The target is the molybdopterin synthase sulfur carrier subunit from a Planctomycetaceae bacterium.

Target sequence: MTVTSTPQISVSVRLFAAARERAGAEVVTVQVPVNSRIADLRIVIGETVPSLKPLAAHLLFAIGTEYATDDAPLPASGEVVAFPPVSGG

Starting nanobody binder, numbered sequentially along the chain: QVQLVESGGGLVQAGGSLRLACIASGRTSSTFITAWFRQAPGKEREFVAAIRLSGGRTYYGESVKGRFTISRDNAKNTVYLQMNRLKPEDTAVYFCAARTELYIPPFVREGYDFWGQGTQVTVSS

Predicted complex (target, then binder):
């Protein structure tokens, strides 16, 4: 077994509502391992943007205009939308 | 408040085109985004396209991207949906909707406060 660095991809996360407010930005860019899922992105967002950590567990994600579950693979485009639930934040 | 009236629906053969119009009246200066949603029988209302009335940024549902074009004429308080290369799967009632801000994503139907009555689009095979 050889130790190699795990390849990373950049993901641009467009933020809405309380997520945008807490991050202080409309878009944040995070690095995740290749072959990551939305579940992995959720974790990395909280690690990369500490102000989002309390919210990260509740974020909804979309690829384009389609909601994505935690099991969904990250899009080849590297672009994702994130926001808290509309009725509860 | 804002009233929205859709027009331009009808029957068209697959591969054809239609142009929908959404005409707004009332307190239209408070409107920030206008969108089209559609609802096929037995299905939930689905996001089609949206446009910011200032700056003109557009958003498209994946199933219509590349085939539909949303545009605006602010002087006429009208938003258009040009629908090209229509498929039977595009058959639905098309609703115009409007909202005063972009706090939640434009594809989330719960963000829209004003809705039209809808116009039927039927695409025959």
């Amino acid at each position: 077994m050889t130790v190699t660095s795990t390849p990373q991809i950049s993901v641009s996360v467009r933020l809405f509502a309380a997520a945008r407010e807490r991050a202080g930005a409309e878009v944040v860019t995070v690095q995740v391992p290749v072959n990551s899922r939305i579940a992995d992105l959720r974790i990395v967002i909280g690690e990369t943007v500490p102000s989002l950590k309390p919210l990260a567990a509740h974020l909804l994600f979309a690829i384009g205009t389609e909601y994505a579950t935690d099991d969904a693979p990250l899009p080849a485009s590297g672009e994702v939308v994130a926001f808290p639930p509309v009725s509860g934040g | 408040q804002v009233q929205l009236v859709e027009s331009g629906g009808g029957l068209v053969q697959a591969g054809g085109s239609l142009r929908l119009a959404c005409i707004a009246s009332g307190r239209t200066s408070s409107t920030f985004i206008t969108a089209w949603f559609r609802q096929a029988p037995g299905k939930e209302r689905e996001f089609v396209a949206a446009i910011r009335l200032s700056g003109g940024r557009t958003y498209y549902g994946e199933s219509v991207k590349g085939r539909f074009t949303i545009s605006r004429d602010n002087a006429k308080n009208t938003v258009y949906l040009q629908m090209n290369r229509l498929k039977p799967e595009d058959t639905a009632v098309y609703f115009c909707a409007a909202r005063t801000e972009l706090y939640i994503p434009p594809f989330v139907r719960e963000g829209y406060d004003f809705w039209g009555q809808g116009t039927q689009v039927t695409v025959s095979s």

All structures and effects described here are computed predictions, and none has been measured in an experiment.

Evaluate the effect of mutating the binder's leucine 102 to proline and tyrosine 103 to threonine on affinity for the target.

Prediction: Affinity falls sharply. In the starting binder's CDR3 loop, Leu102 rests on target Phe16. Tyr103 packs against target Ala17 and Glu21, hydrogen-bonds to Glu21, and makes a backbone-to-backbone hydrogen bond with Ala17. The mutant has no reliable pose. Threonine's short reach and proline's rigid backbone could both contribute.

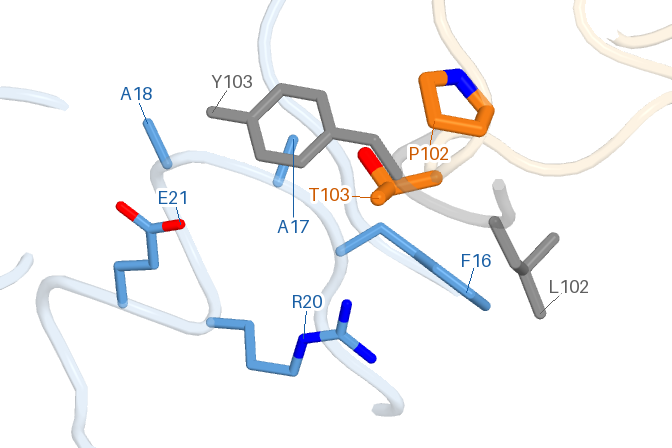
Leucine 102 to proline and tyrosine 103 to threonine near target Phe16, Ala17 and Glu21, with old side chains gray, new ones orange and target residues blue. Throughout, dashed lines are the polar contacts of just the one model drawn; a bond that most other predictions lack is treated as absent in the text.

Does changing leucine 102 to isoleucine and isoleucine 104 to asparagine make a worse binder than the running best?

Prediction: No, it binds about the same, and the starting design stays. Ile102 only grazes target Phe16, while Asn104 packs on target Val86 as Ile104 does, and binder Val108 gains contact with Val86. Close packing at 102 and a hydrophobic side chain at 104 both appear dispensable.

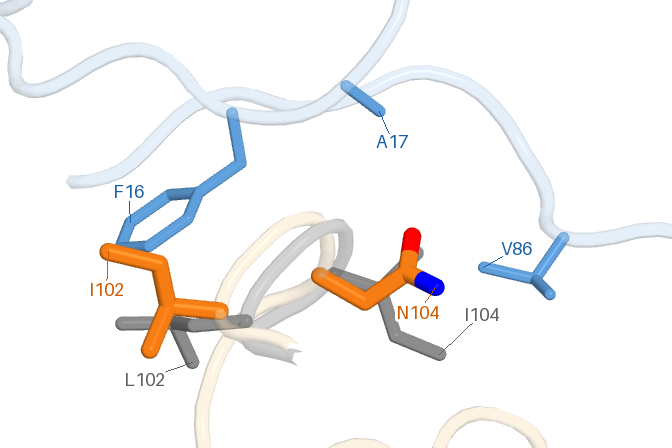
Leucine 102 to isoleucine and isoleucine 104 to asparagine near target Phe16, Ala17 and Val86.

Do the mutations leucine 102 to proline and tyrosine 103 to aspartate leave binding unchanged?

Prediction: No, binding goes down, and the pose is uncertain. Aspartate removes the ring lying on target Ala17 and could repel Glu21. The old contacts do not explain why the loss is milder than with threonine.

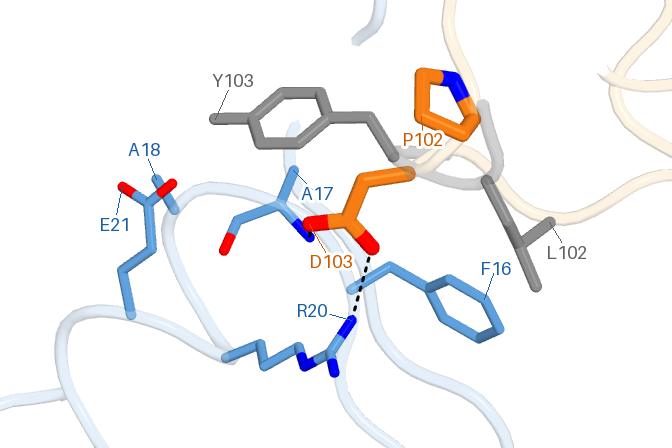
Leucine 102 to proline and tyrosine 103 to aspartate near target Phe16, Ala17 and Glu21.

Indicate whether changing valine 108 to threonine and glutamate 110 to aspartate raises, lowers or preserves binding.

Prediction: It lowers binding greatly, leaving no dependable pose. In CDR3, Val108 packs on target Phe83 and Glu110 brushes target Val86. Either a hydroxyl against the aromatic ring or the shorter acidic side chain may be responsible.

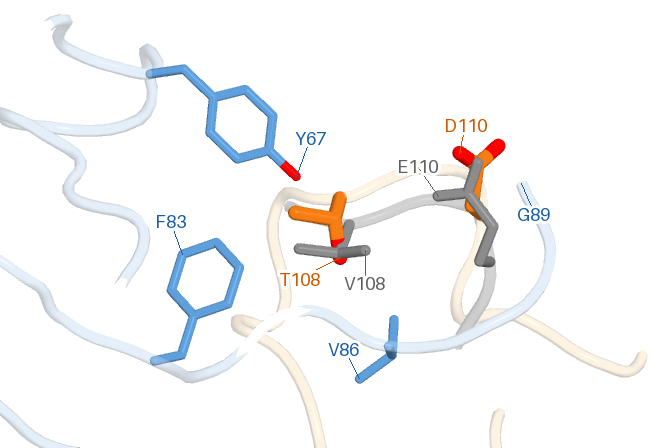
Valine 108 to threonine and glutamate 110 to aspartate near target Phe83 and Val86.

Evaluate the effect of phenylalanine 107 to tryptophan on affinity.

Prediction: Affinity decreases. Binder Phe107, also in CDR3, nestles against target Ala62, Thr65 and Phe83. Tryptophan cannot be placed with confidence, which suggests that its double ring is too large for this spot.

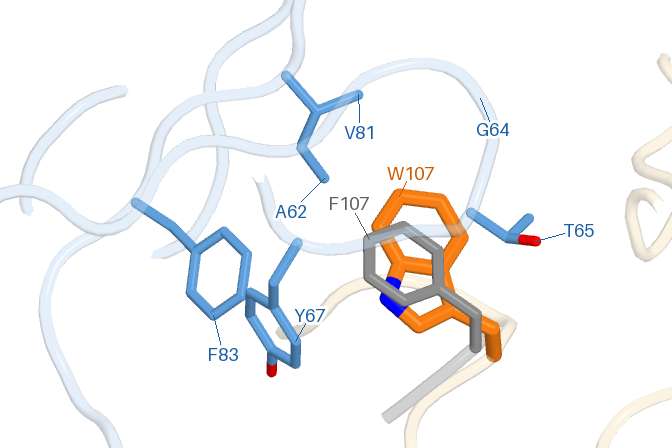
Phenylalanine 107 to tryptophan near target Ala62, Thr65 and Phe83.

Is the binder worse than the running best after changing proline 105 to methionine and valine 108 to leucine?

Prediction: Yes, it binds far worse, with no settled pose. Binder Pro105 lies against target Phe16 and Phe83, and Val108 shares Phe83. Both replacements are hydrophobic, so extra bulk or the loss of proline's stiffness is a likelier cause than polarity.

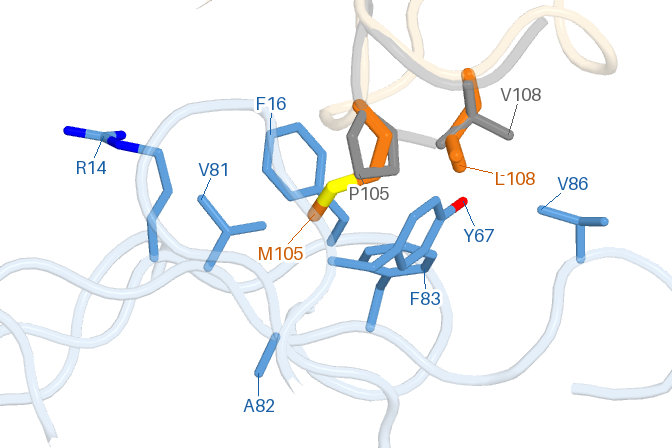
Proline 105 to methionine and valine 108 to leucine, overlaid on the earlier pose near target Phe16 and Phe83.

Does threonine 31 to isoleucine leave binding unchanged?

Prediction: No, binding goes up, and this mutant becomes the running best. Neither residue at this CDR1 position touches the target consistently, so direct contacts do not explain the gain. The mutants that follow carry Ile31.

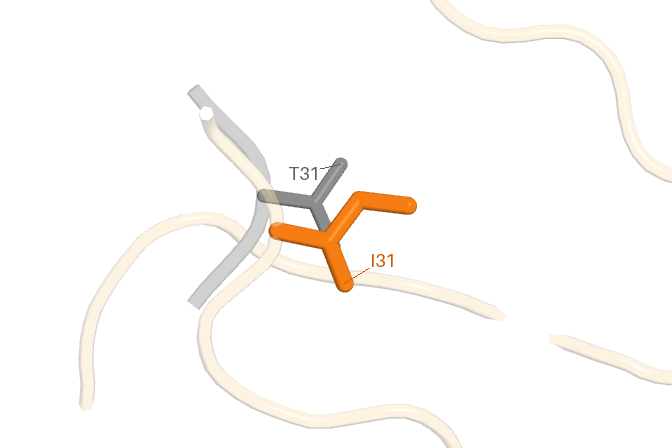
Threonine 31 to isoleucine, with no target residue close enough to draw.

Indicate whether tyrosine 103 to glycine raises, lowers or preserves binding.

Prediction: It lowers binding greatly, and no clear pose emerges. This lone mutation shows that Tyr103 matters in its own right. Glycine could still form the backbone bond to target Ala17, but it is more flexible and has no side chain to offer Ala17 or Glu21.

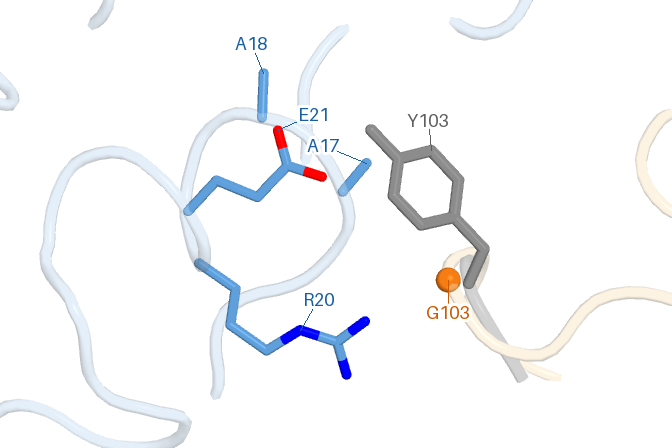
Tyrosine 103 to glycine near target Ala17, Ala18 and Glu21.

Evaluate the effect of glutamate 110 to arginine on affinity.

Prediction: Affinity drops steeply, and the pose is unresolved. In the running best, Glu110 packs on target Val86. It has no salt bridge to the target to lose, so that contact hardly explains the drop. A longer, oppositely charged side chain might disturb the loop itself.

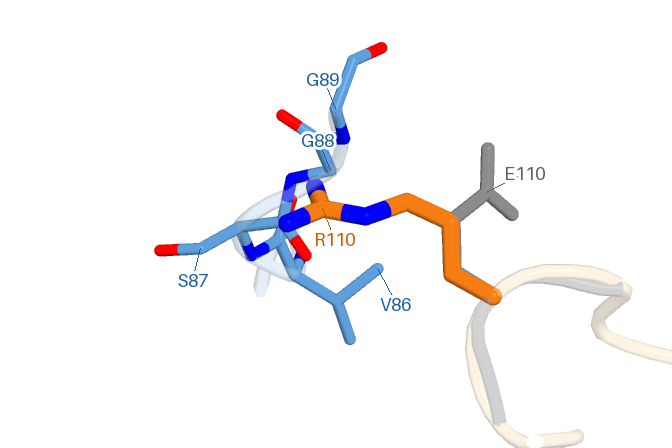
Glutamate 110 to arginine, overlaid on the earlier pose near target Val86 and Ser87.

Does changing tyrosine 103 to glutamine and proline 105 to serine make a worse binder than the running best?

Prediction: Yes, it binds much worse and lacks a trustworthy pose. Glutamine can hydrogen-bond but has no ring to lay on target Ala17, and serine offers little nonpolar surface to target Phe16 and Phe83. Either could account for the loss.

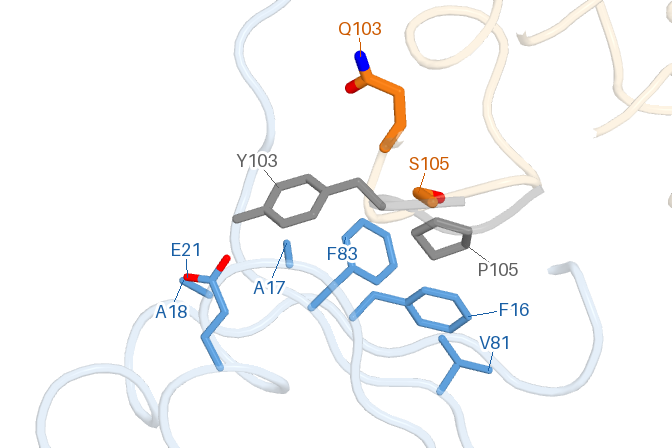
Tyrosine 103 to glutamine and proline 105 to serine, overlaid on the earlier pose near target Phe16, Ala17, Glu21 and Phe83.

Do proline 105 to glutamate and proline 106 to valine leave binding unchanged?

Prediction: No, binding goes far down, with no convincing pose. Binder Pro105 packs on target Phe16 and Phe83, while Pro106 only skims Phe16. A charge probably suits those rings poorly, and removing both prolines may loosen CDR3.

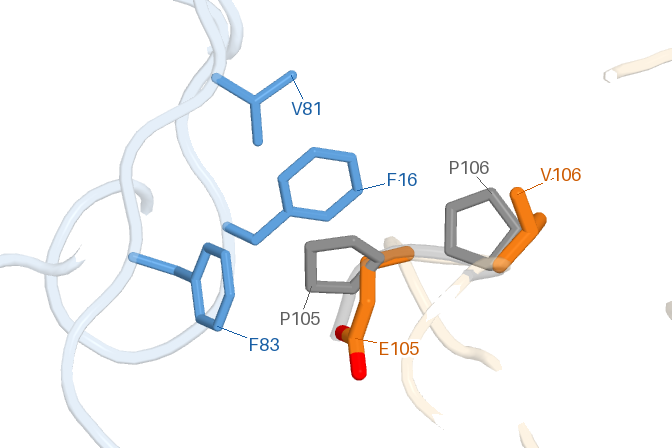
Proline 105 to glutamate and proline 106 to valine, overlaid on the earlier pose near target Phe16, Val81 and Phe83.

Indicate whether changing phenylalanine 107 to tyrosine and glutamate 110 to valine raises, lowers or preserves binding.

Prediction: It lowers binding sharply, and the placement is doubtful. In the running best, Phe107 contacts target Tyr67 as well as Ala62, Thr65 and Phe83, perhaps leaving no room for a hydroxyl. Replacing Glu110 beside target Val86 could also be to blame.

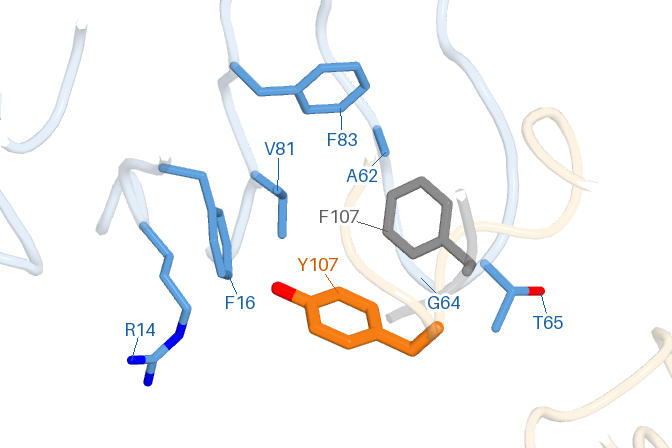
Phenylalanine 107 to tyrosine near target Ala62, Thr65 and Phe83.

Evaluate the effect of tyrosine 103 to leucine on affinity.

Prediction: Affinity decreases greatly, with no firm pose. Leucine is hydrophobic, but it lacks the flat ring and cannot hydrogen-bond to target Glu21 through its side chain. Nonpolar bulk alone seems insufficient here.

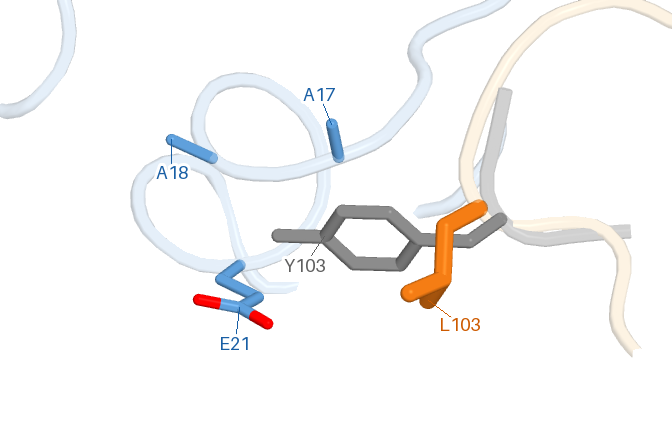
Tyrosine 103 to leucine near target Ala17, Ala18 and Glu21.

Is the binder worse than the running best after changing isoleucine 104 to proline and valine 108 to threonine?

Prediction: Yes, it binds far worse, and its position is uncertain. Ile104 packs on target Val86, and Val108 on target Phe83. Since asparagine is tolerated at 104, proline's backbone constraint or the polar threonine, now seen in two weakened mutants, is the likelier problem.

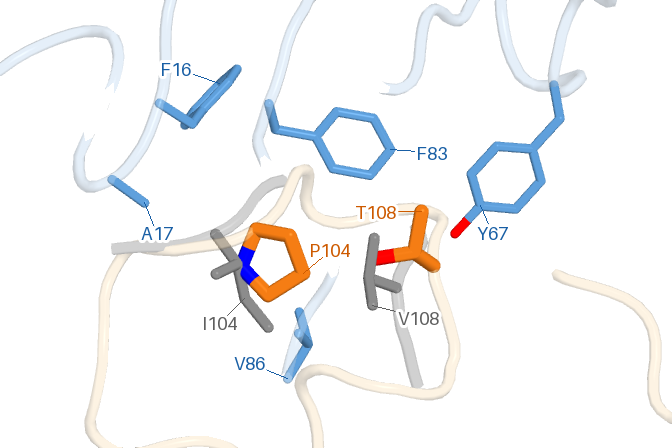
Isoleucine 104 to proline and valine 108 to threonine near target Phe83 and Val86.

Do proline 105 to isoleucine and glutamate 110 to leucine leave binding unchanged?

Prediction: No, binding goes down markedly, without a reliable pose. The original residues meet hydrophobic partners, target Phe16 and Phe83 for Pro105 and target Val86 for Glu110. Greasier replacements do not help, so fit or loop shape probably counts for more.

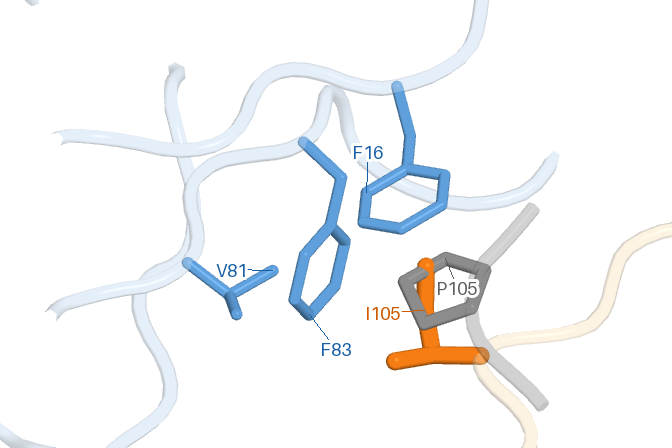
Proline 105 to isoleucine near target Phe16, Val81 and Phe83.

Indicate whether changing tyrosine 103 to methionine and proline 105 to tryptophan raises, lowers or preserves binding.

Prediction: It lowers binding greatly, and the pose is unclear. Methionine lacks tyrosine's hydroxyl for target Glu21, and tryptophan may crowd target Phe16 and Phe83, where the compact proline fits.

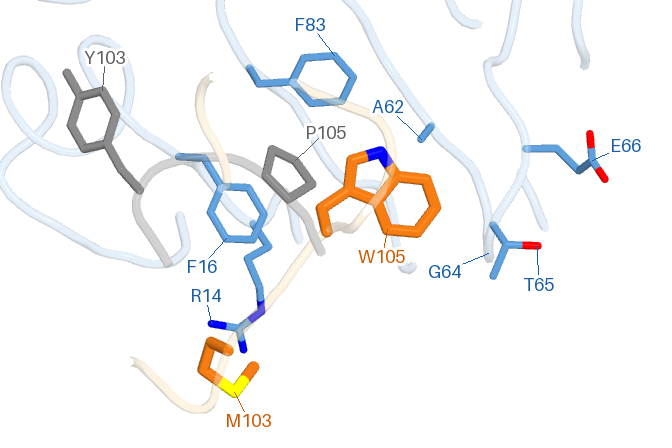
Tyrosine 103 to methionine and proline 105 to tryptophan, with target Phe16, Thr65 and Phe83 drawn.

Evaluate the effect of tyrosine 103 to tryptophan and valine 108 to serine on affinity.

Prediction: Affinity falls a long way, with no dependable pose. Tryptophan stays aromatic but moves the hydrogen-bond donor that would meet target Glu21, while serine removes nonpolar surface facing target Phe83. Their effects cannot be separated.

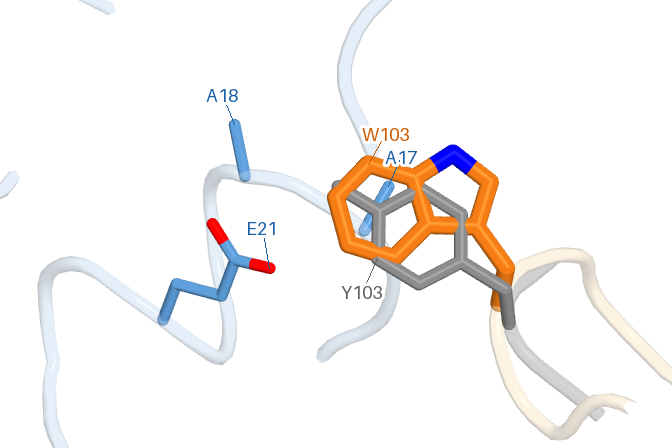
Tyrosine 103 to tryptophan near target Ala17, Ala18 and Glu21.

Does changing tyrosine 103 to isoleucine and phenylalanine 107 to tyrosine make a worse binder than the running best?

Prediction: Yes, it binds much worse and has no settled pose. Isoleucine, like leucine, offers target Ala17 and Glu21 neither ring nor hydroxyl. That may be enough, so the cost of a tyrosine against target Ala62 and Phe83 remains unknown.

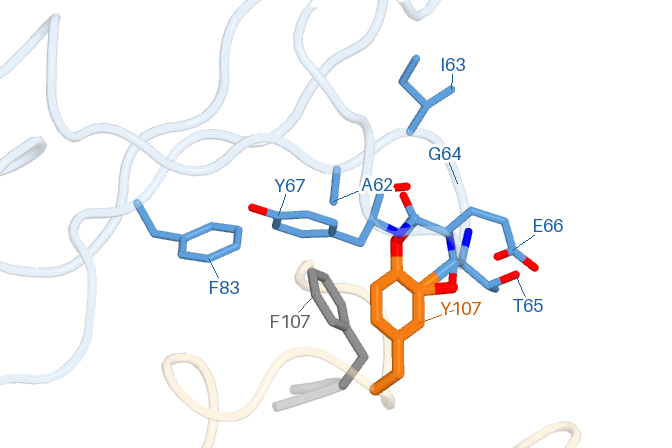
Phenylalanine 107 to tyrosine near target Ala62, Thr65, Tyr67 and Phe83.

Do arginine 52 to isoleucine and isoleucine 104 to tyrosine leave binding unchanged?

Prediction: No, binding goes up greatly, and this mutant becomes the running best. Where Ile104 packs only on target Val86, Tyr104 spans Ala17, Phe83 and Val86. Position 52, in CDR2, makes no lasting target contact before or after, but binder Arg57 no longer sits near the like-charged target Arg14. Broader packing and less repulsion are both plausible causes, and neither mutation is tested alone.

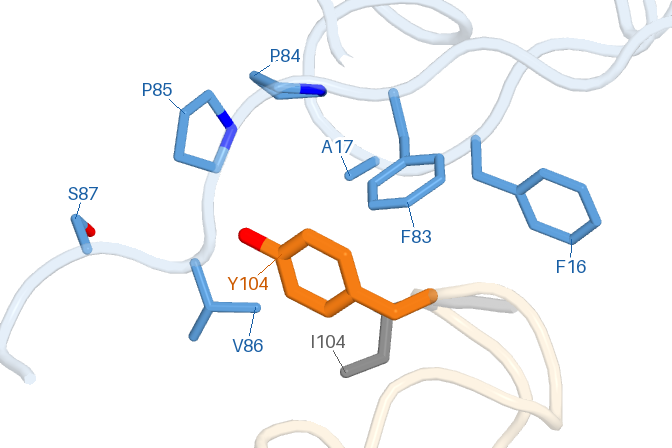
Isoleucine 104 to tyrosine near target Ala17, Phe83 and Val86.

The best design overall carries threonine 31 to isoleucine, arginine 52 to isoleucine and isoleucine 104 to tyrosine. It has a confidently modelled interface and is predicted to bind far better than the start.

Final sequence: QVQLVESGGGLVQAGGSLRLACIASGRTSSIFITAWFRQAPGKEREFVAAIILSGGRTYYGESVKGRFTISRDNAKNTVYLQMNRLKPEDTAVYFCAARTELYYPPFVREGYDFWGQGTQVTVSS

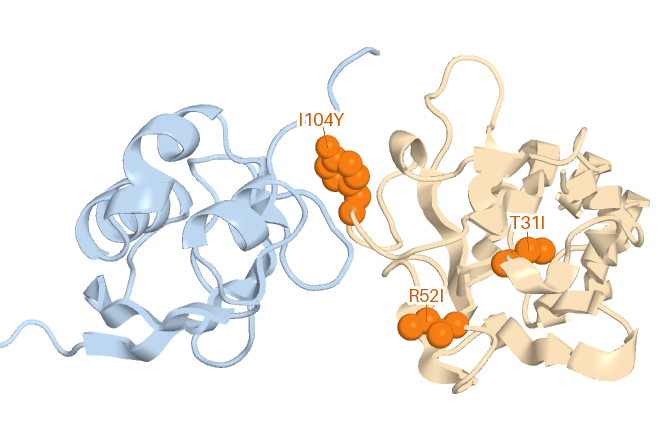
The final complex, with the target pale blue, the binder pale orange and the mutated side chains as orange spheres.

The predictions favor a binder whose CDR3 covers the target's hydrophobic patch around Phe16, Phe83 and Val86. Position 103 wants tyrosine, which packs on target Ala17 and Glu21 and, in the final model, hydrogen-bonds to Glu21 and the backbones of Ala17 and Ala18. Position 104 has room for a broad aromatic ring. Compact Pro105 suits target Phe16, Val81 and Phe83, and Phe107 fits among target Ala62, Thr65, Tyr67 and Phe83. Small, nonpolar Val108 on target Phe83 and Glu110 on target Val86 complete the loop's contacts. From the framework, binder Phe47 and Tyr60 meet target Thr65, and binder Glu62 meets target Glu66. Isoleucines at 31 and 52 accompany the predicted gains without steady target contact.

The models argue against replacing Tyr103, enlarging Phe107 to tryptophan or putting arginine at 110. They also disfavor new prolines at 102 or 104 and changes to Pro105 or Val108, though that evidence comes only from paired mutations. Keeping positive charge away from target Arg14 may help as well.